# An antibody interface on FtsZ

The surface covered by this antibody Fv lies on a target identified as the cell division protein FtsZ. It comprises a strand running into a short helix, stretches of other strands, and several loops rich in charged residues.

Target sequence: MIAHYGTTPIIRQCIEPGMMALHEGRTYRVSAVIHERKWVYLHTDAEIIRVNDRVIDVLLDGTGQPIQH

Starting design: VH: QVQLLESGGKLVKPGGSLRLSCAASGFTDGFSYDIWIRQAPGKGLEWISYINRGGSSKIYADSLMGRFTISRDNAKNSLYLQMNSLRTEDTAVYYCARAQFEVDPEENYFEESAHWGQGTLVTVSS VL: DIVMTQSPLSLPVTPGEPASISCRSSQSLEDSKGDDQIEWYLQKPGQSPQLLIYLVDRRASGVPDRFSGSGSGTDFTLKISRVEAEDAGVYYCMQRVDGRYTFGGGTKVEIK

The two are predicted to dock like this:
């Protein structure tokens, strides 16, 4: 379990490898981000997640910034 | 006092290469991404390329046919556009732009702002 | 590719009268949550473009309230309730829903 200080939505164009995404109640470590037309593919430590949302929720660190590995 | 400043535009012969620079200053840390847009004389706006803050994701307009490369150097707060195999139809004013996003605590929305440079003219002519 | 079609191409307006600019996309701009990802920009003569409206109807900071946006899906409208001389320029709609940032062809607003 990754220690975190809540979540924040970020615009899909701003997601970065190293962030922790919250998707459908589960947290995933993002290793790569692939933009393919309307879809954003998040390559993670568990699986590839495909989203068509303007915003993606990410976990925050103790300074209120997205966790970045 | 945020600022984006393009440089490097000049007259180049067809088939030549040119590197444009965009110096960013006054921006605070936050959510953002950068793009290049061009505007041929008397014409509308045409998007060229996107790059994320970290530089790991890049997207290009199909019309460029692989001739241009976006990059960034975060230590220098700079964005670049390498243009190769230039053609007369590449003649345009080239703008860099940065989209900025701030979370609206009351509505949980992003407040959006966009910052554009003044542009730099590239002329491709014999 | 998503095509953004603006109308009219040219819009002469008498000061103090309303103006309306239409933008139609070839595909829905809506994400999975119903957010339509369209923006409106104004390029005044001799200037760089400036953001007016984002997410259909939200005014960017410093934009007067005479500017308003509306629409959904594929059909969007920018309205100016009472045009002023400083509103002259070329208006562009832009989408960013598919990772490509497509502008409309522009609408030139001229003050008569």
């Amino acid at each position: 379990m990754i220690a975190h200080y809540g979540t924040t939505p970020i615009i899909r164009q701003c997601i970065e490898p190293g962030m922790m995404a919250l998707h459908e109640g589960r947290t995933y470590r993002v290793s790569a981000v692939i933009h393919e037309r309307k879809w954003v593919y998040l390559h993670t430590d568990a699986e590839i997640i495909r989203v068509n949302d303007r915003v993606i929720d990410v976990l925050l660190d103790g300074t209120g910034q997205p966790i970045q590995h | 006092q945020v600022q984006l400043l393009e440089s490097g535009g000049k007259l180049v012969k067809p088939g030549g290469s040119l590197r444009l620079s965009c110096a960013a200053s006054g921006f605070t840390d936050g959510f953002s991404y950068d793009i290049w847009i061009r505007q041929a004389p008397g014409k509308g706006l045409e998007w060229i390329s996107y790059i994320n803050r970290g530089g790991s994701s890049k997207i290009y307009a199909d019309s460029l046919m692989g001739r241009f490369t976006i990059s960034r150097d975060n230590a220098k707060n700079s964005l670049y556009l390498q243009m190769n195999s230039l053609r007369t139809e590449d003649t345009a004013v080239y703008y860099c732009a940065r989209a900025q996003f701030e979370v609206d605590p009351e509505e949980n929305y992003f407040e959006e702002s966009a910052h554009w440079g003044q542009g730099t003219l590239v002329t491709v002519s014999s | 590719d998503i095509v953004m079609t603006q109308s009219p191409l040219s819009l002469p307006v008498t000061p103090g009268e309303p103006a309306s600019i239409s933008c139609r996309s070839s595909q829905s701009l809506e994400d999975s949550k119903g957010d339509d990802q369209i923006e409106w920009y104004l390029q005044k003569p001799g200037q760089s473009p400036q953001l007016l409206i984002y997410l259909v109807d939200r005014r960017a900071s410093g934009v007067p309230d005479r500017f308003s946006g509306s629409g959904s899906g594929t059909d969007f409208t920018l309205k100016i309730s009472r045009v002023e001389a400083e509103d002259a320029g070329v208006y562009y709609c832009m989408q960013r829903v598919d990772g490509r940032y497509t502008f409309g062809g522009g609408t030139k607003v001229e003050i008569k």

All structures and effects on binding described here are computed rather than measured, and they may be mistaken. Residues are numbered sequentially along each chain, not by an antibody numbering scheme. Each trial makes one or more swaps in the template, the best design up to that point, and is compared with it.

## The heavy-chain loops CDR-H1 and CDR-H2

Put simply, heavy-chain Y33F is predicted to make the binder stick far less tightly. The tyrosine rests against Q13 in the target's helix, whereas the phenylalanine variant cannot be placed on the target with confidence. Only a hydroxyl is removed, and it forms no modelled hydrogen bond to the target, so the contacts leave the loss unexplained.

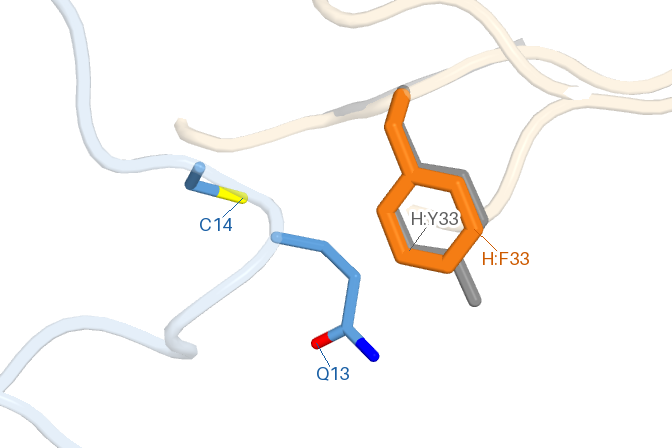
Heavy-chain Y33F beside target Q13 and C14, with the old side chain in gray, the new one in orange and the target's residues in blue. Throughout, dashed lines are the polar contacts of just the one model drawn; only those that persist from model to model count as bonds in the text.

For the heavy-chain Y50S variant, we would expect binding to be much weaker than the template's. Y50 lies against target Q13 and hydrogen-bonds to its backbone, while serine, probably too short to reach, makes no lasting contact. The rest of CDR-H2 also loses hydrogen bonds to target E16 and V33. New ones, from heavy-chain S57 to target H35 and from light-chain Y101 to target Q13, evidently do not compensate.

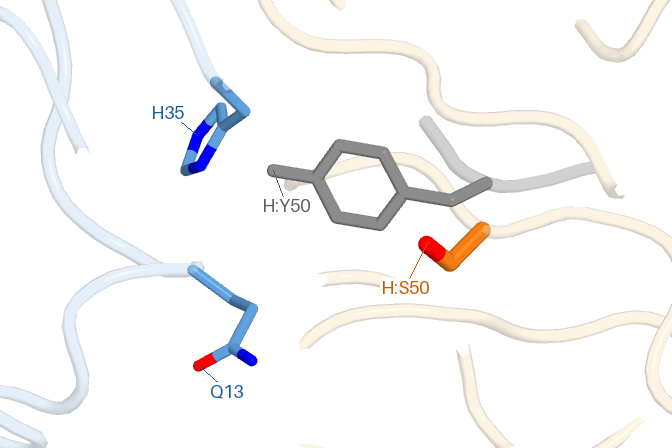
Heavy-chain Y50S with target Q13 and H35.

For heavy-chain F31I, the model expects binding to fall sharply. The phenylalanine nestles against a nonpolar patch formed by target I10, C14 and P66, and with isoleucine no reliable complex emerges. Both side chains are hydrophobic, which suggests that the reach and flat shape of the ring matter.

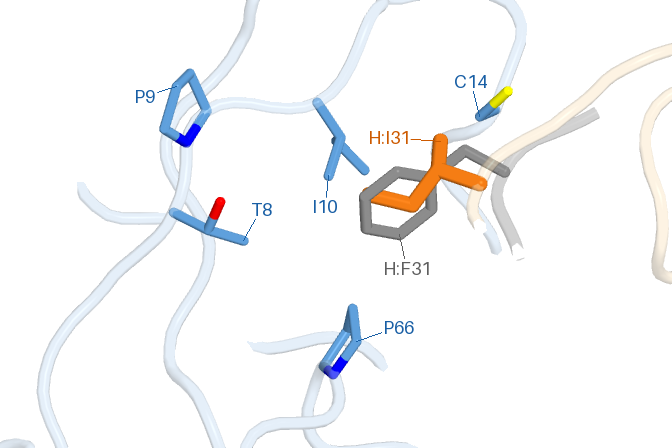
Heavy-chain F31I with target T8, P9, I10, C14 and P66.

With heavy-chain Y33E installed, the binder is predicted to be far inferior. The tyrosine's contact with target Q13 again gives way to an uncertain placement of the whole binder. Since phenylalanine has the ring and glutamate has polarity, the position may need both features together.

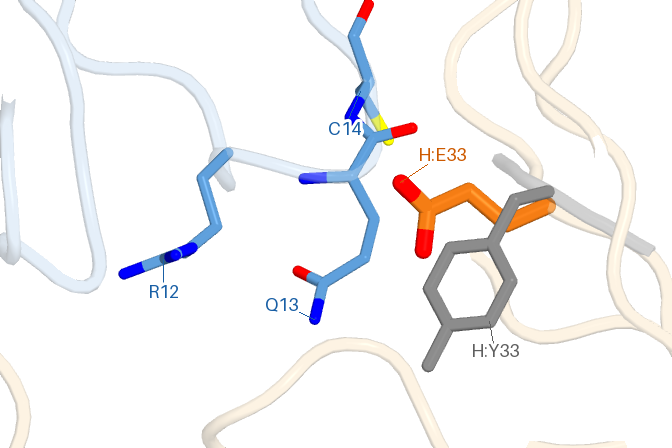
Heavy-chain Y33E, laid onto the earlier design's pose, with target R12, Q13 and C14.

Put simply, heavy-chain S57G is expected to loosen the binder's hold greatly. The serine hydrogen-bonds to the backbone of target V33, and the glycine variant finds no dependable binding position. Glycine removes the hydroxyl and makes the backbone more flexible, either of which could unsettle CDR-H2.

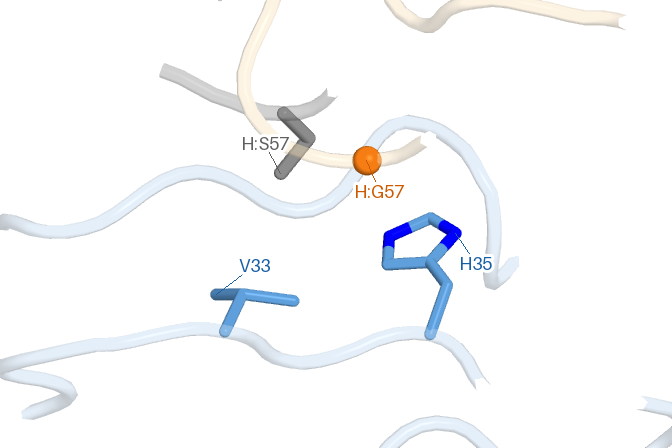
Heavy-chain S57G with target V33 and H35.

## CDR-H3 and the approach to the target's helix

For the heavy-chain N108G variant, we would expect binding on par with the template's. Asparagine and glycine alike only graze target P9, so this CDR-H3 side chain seems to contribute little. The swap is not retained.

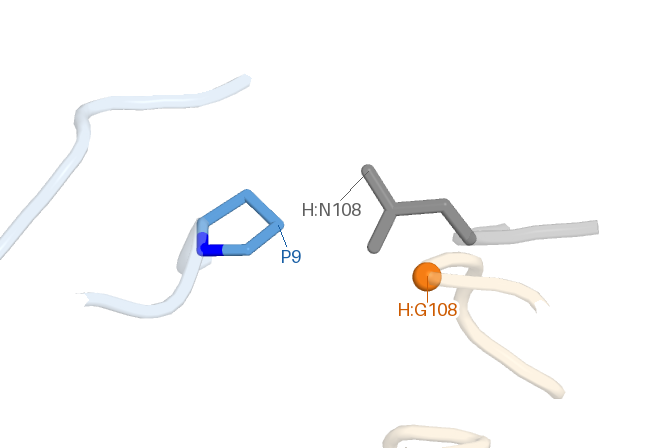
Heavy-chain N108G with target P9.

For heavy-chain Y33M + light-chain R96W, the model expects a steep fall in binding. Methionine does not sustain the tyrosine's contact with target Q13. Tryptophan presses against target I11, Q13 and R54, where the arginine only brushed I11 and Q13, but the binder now sits differently. Neither swap can be blamed alone, although the result agrees with the earlier sensitivity of heavy-chain Y33.

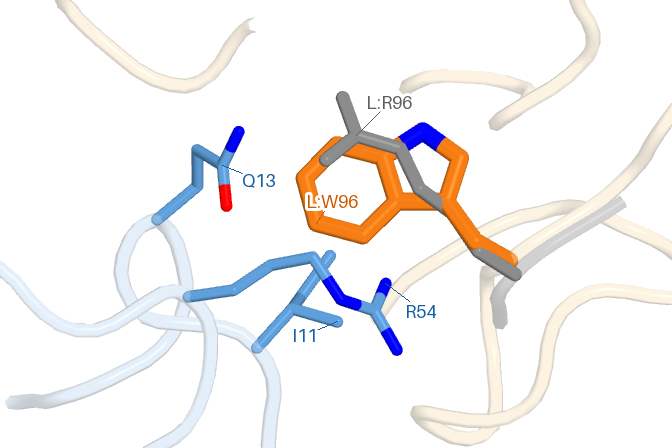
Light-chain R96W with target I11, Q13 and R54, the old binder laid onto the new pose.

## The light-chain loops CDR-L1 and CDR-L2

With light-chain S32H installed, the model predicts a markedly poorer binder. The serine hydrogen-bonds to the backbone of target N52 and to target D53, while the histidine variant yields no trustworthy arrangement. A rigid ring may be too bulky for such a close approach to the target's loop.

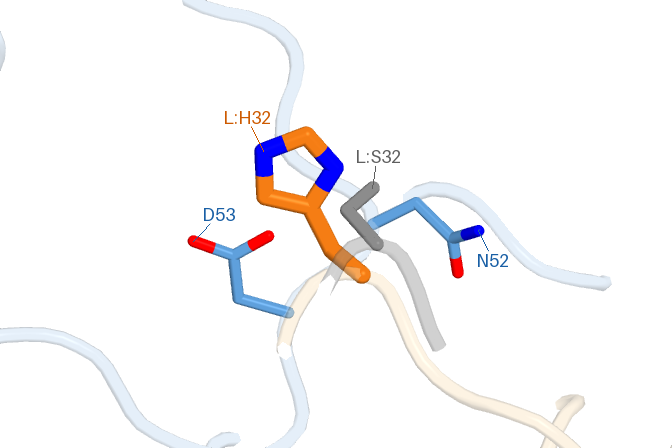
Light-chain S32H, laid onto the earlier design's pose, with target N52 and D53.

Put simply, light-chain L55F makes the predicted grip much weaker. Leucine leans on target R54, and phenylalanine keeps that contact while also reaching target I11. The contacts do not account for the decline, but they show that touching more of the target need not help.

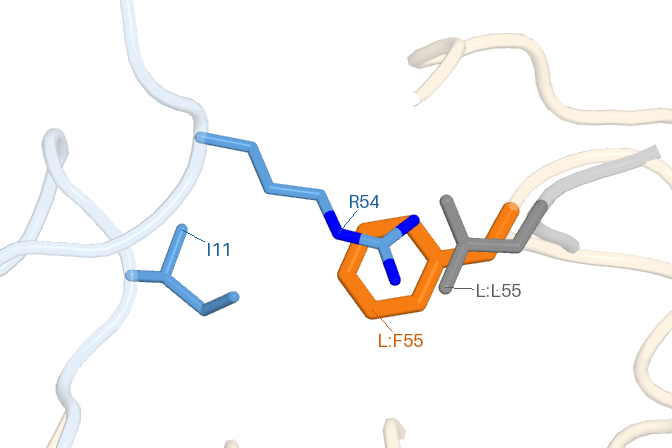
Light-chain L55F with target I11 and R54.

## CDR-L3 and the surrounding loops

For the light-chain V97D variant, we would expect binding to be stronger than the template's. Valine merely skims target R12, R37 and K38, whereas aspartate forms a salt bridge with K38. A short acidic side chain plausibly suits these basic surroundings, and the variant becomes the template.

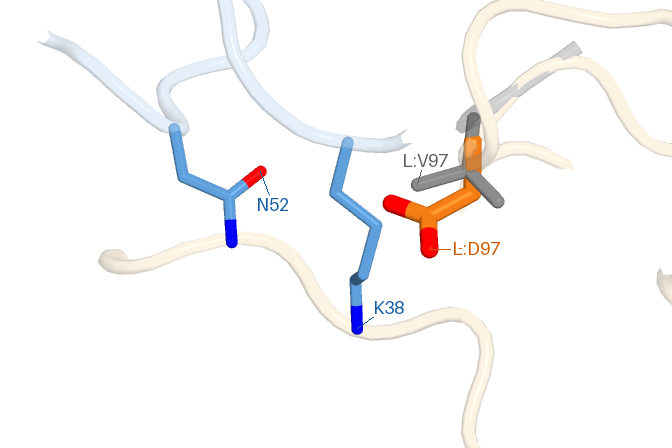
Light-chain V97D with target K38 and N52.

For light-chain D97L, the model expects binding to drop a long way. The salt bridge to target K38 disappears, and leucine hardly meets the basic residues. Elsewhere, light-chain D31 and K33 lose contacts with target D53, heavy-chain V103 loses its contact with target P9, and light-chain R96 comes close to the similarly charged target R54. These wider changes suggest that leucine disturbs the fit beyond simply removing a charge.

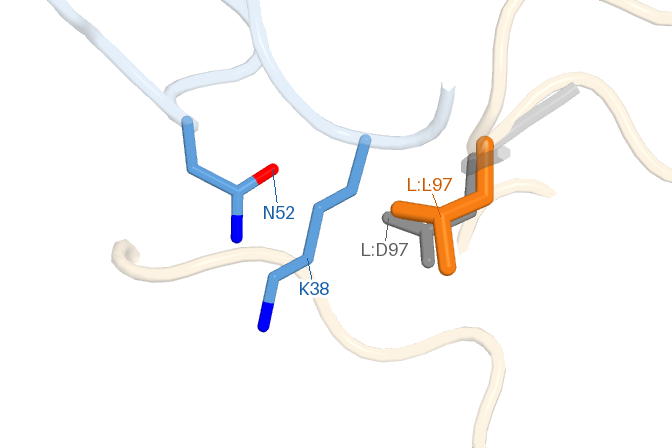
Light-chain D97L with target K38 and N52.

With heavy-chain F110V + light-chain S32N installed, the binder is predicted to be superior. Valine gives up the phenylalanine's contact with target I10, keeps those with P9, I11 and V55, and gains a hydrogen bond from its backbone to target R54. Asparagine lies against target N52 and retains hydrogen bonds to it and to D53, though fewer than serine made. Meanwhile, target R54 loses its salt bridge with light-chain D35 and has the positive light-chain R96 nearby. The smaller valine may let CDR-H3 settle closer, but the credit cannot be divided, and both swaps enter the template.

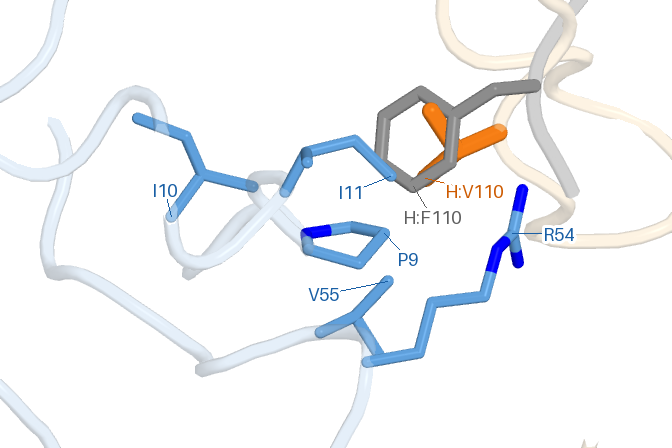
Heavy-chain F110V with target P9, I10, I11, R54 and V55.

Put simply, light-chain D97V is predicted to leave the binder sticking about as tightly as before. In this template the aspartate forms salt bridges with target R12 and K38, and its backbone hydrogen-bonds to R12. Valine makes only glancing contact, and light-chain N32 also loses its hydrogen bond to target D53. That these losses cost so little suggests that the benefit of aspartate depends on the rest of the interface, and that leucine's size was part of its difficulty. The template keeps D97.

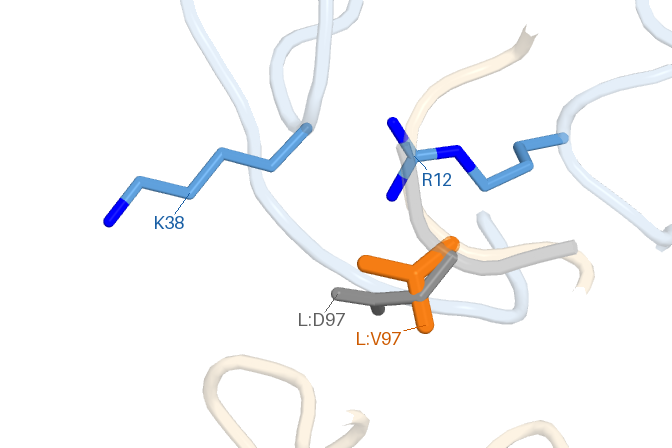
Light-chain D97V with target R12 and K38.

For the heavy-chain V103Y + light-chain D35E variant, we would expect binding comparable to the template's. Tyrosine rests on target P9 as valine does, while glutamate scarcely meets target R54, against which the aspartate lay. Heavy-chain Y50 and S56 gain contacts with target H35 and P17 respectively, but light-chain D97 loses its salt bridge to target K38. Gains and losses may cancel, and neither swap is kept.

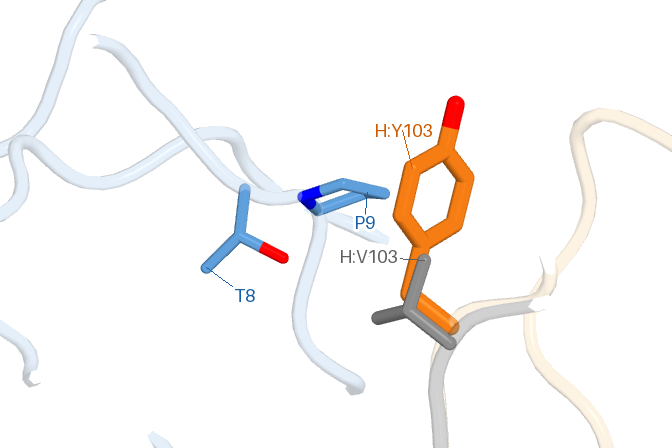
Heavy-chain V103Y with target T8 and P9.

For light-chain G99S, the model expects binding to rise. Serine preserves the glycine's main-chain hydrogen bond with target R37, adds another to that residue's backbone, and fits against it. Light-chain R96 also gains a hydrogen bond to target Q13, while heavy-chain D62 loses its salt bridge to target R37. The small hydroxyl side chain probably secures CDR-L3 against the target's loop, and the swap is carried forward.

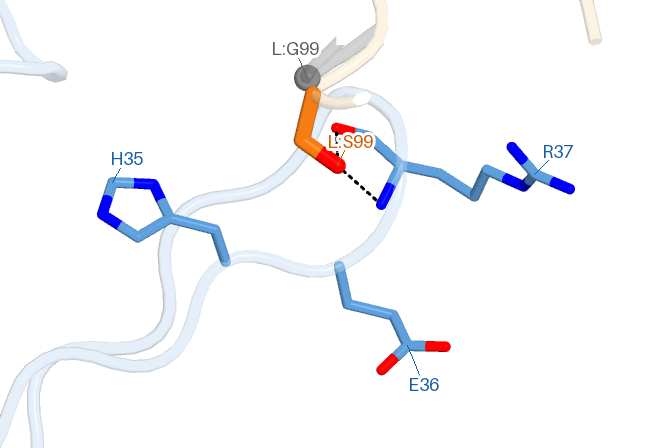
Light-chain G99S with target H35, E36 and R37.

## The interface as a whole

The best design combines heavy-chain F110V with light-chain S32N, V97D and G99S. Its interface is modelled with confidence, and its predicted binding is far stronger than that of the starting design.

Final design: VH: QVQLLESGGKLVKPGGSLRLSCAASGFTDGFSYDIWIRQAPGKGLEWISYINRGGSSKIYADSLMGRFTISRDNAKNSLYLQMNSLRTEDTAVYYCARAQFEVDPEENYVEESAHWGQGTLVTVSS VL: DIVMTQSPLSLPVTPGEPASISCRSSQSLEDNKGDDQIEWYLQKPGQSPQLLIYLVDRRASGVPDRFSGSGSGTDFTLKISRVEAEDAGVYYCMQRDDSRYTFGGGTKVEIK

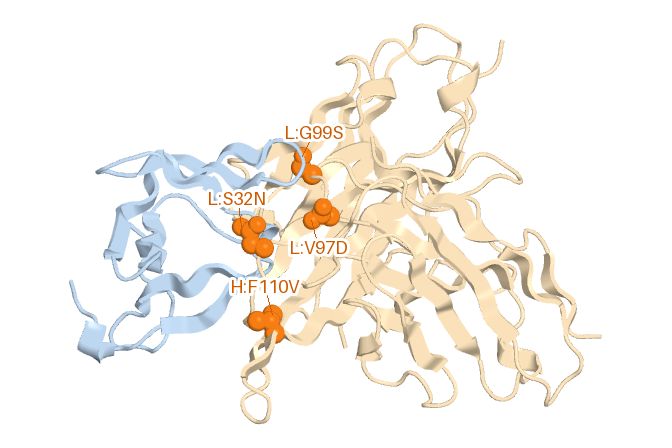
The whole final complex, with the target in pale blue, the binder in pale orange and the side chains that differ from the start as orange spheres.

Around the target's helix, the predictions favor keeping the heavy-chain aromatics: F31 against I10, C14 and P66, and Y33 and Y50 against Q13. They also favor the hydroxyl of heavy-chain S57 at the backbone of target V33, in a loop that hydrogen-bonds to target E16. The nonpolar surface of target P9, I11 and V55 accepts a compact valine at heavy-chain 110, at least alongside light-chain N32.

At the target's charged loops, the predictions favor small polar light-chain residues: serine or asparagine at 32 for target N52 and D53, and serine at 99 for target R37, which also pairs with light-chain D1 and D98. Aspartate suits light-chain 97, near target R12 and K38, although valine does about as well in the later template. The changes to avoid are replacing heavy-chain F31, Y33, Y50 or S57, and adding bulk in the form of light-chain H32, F55 or L97.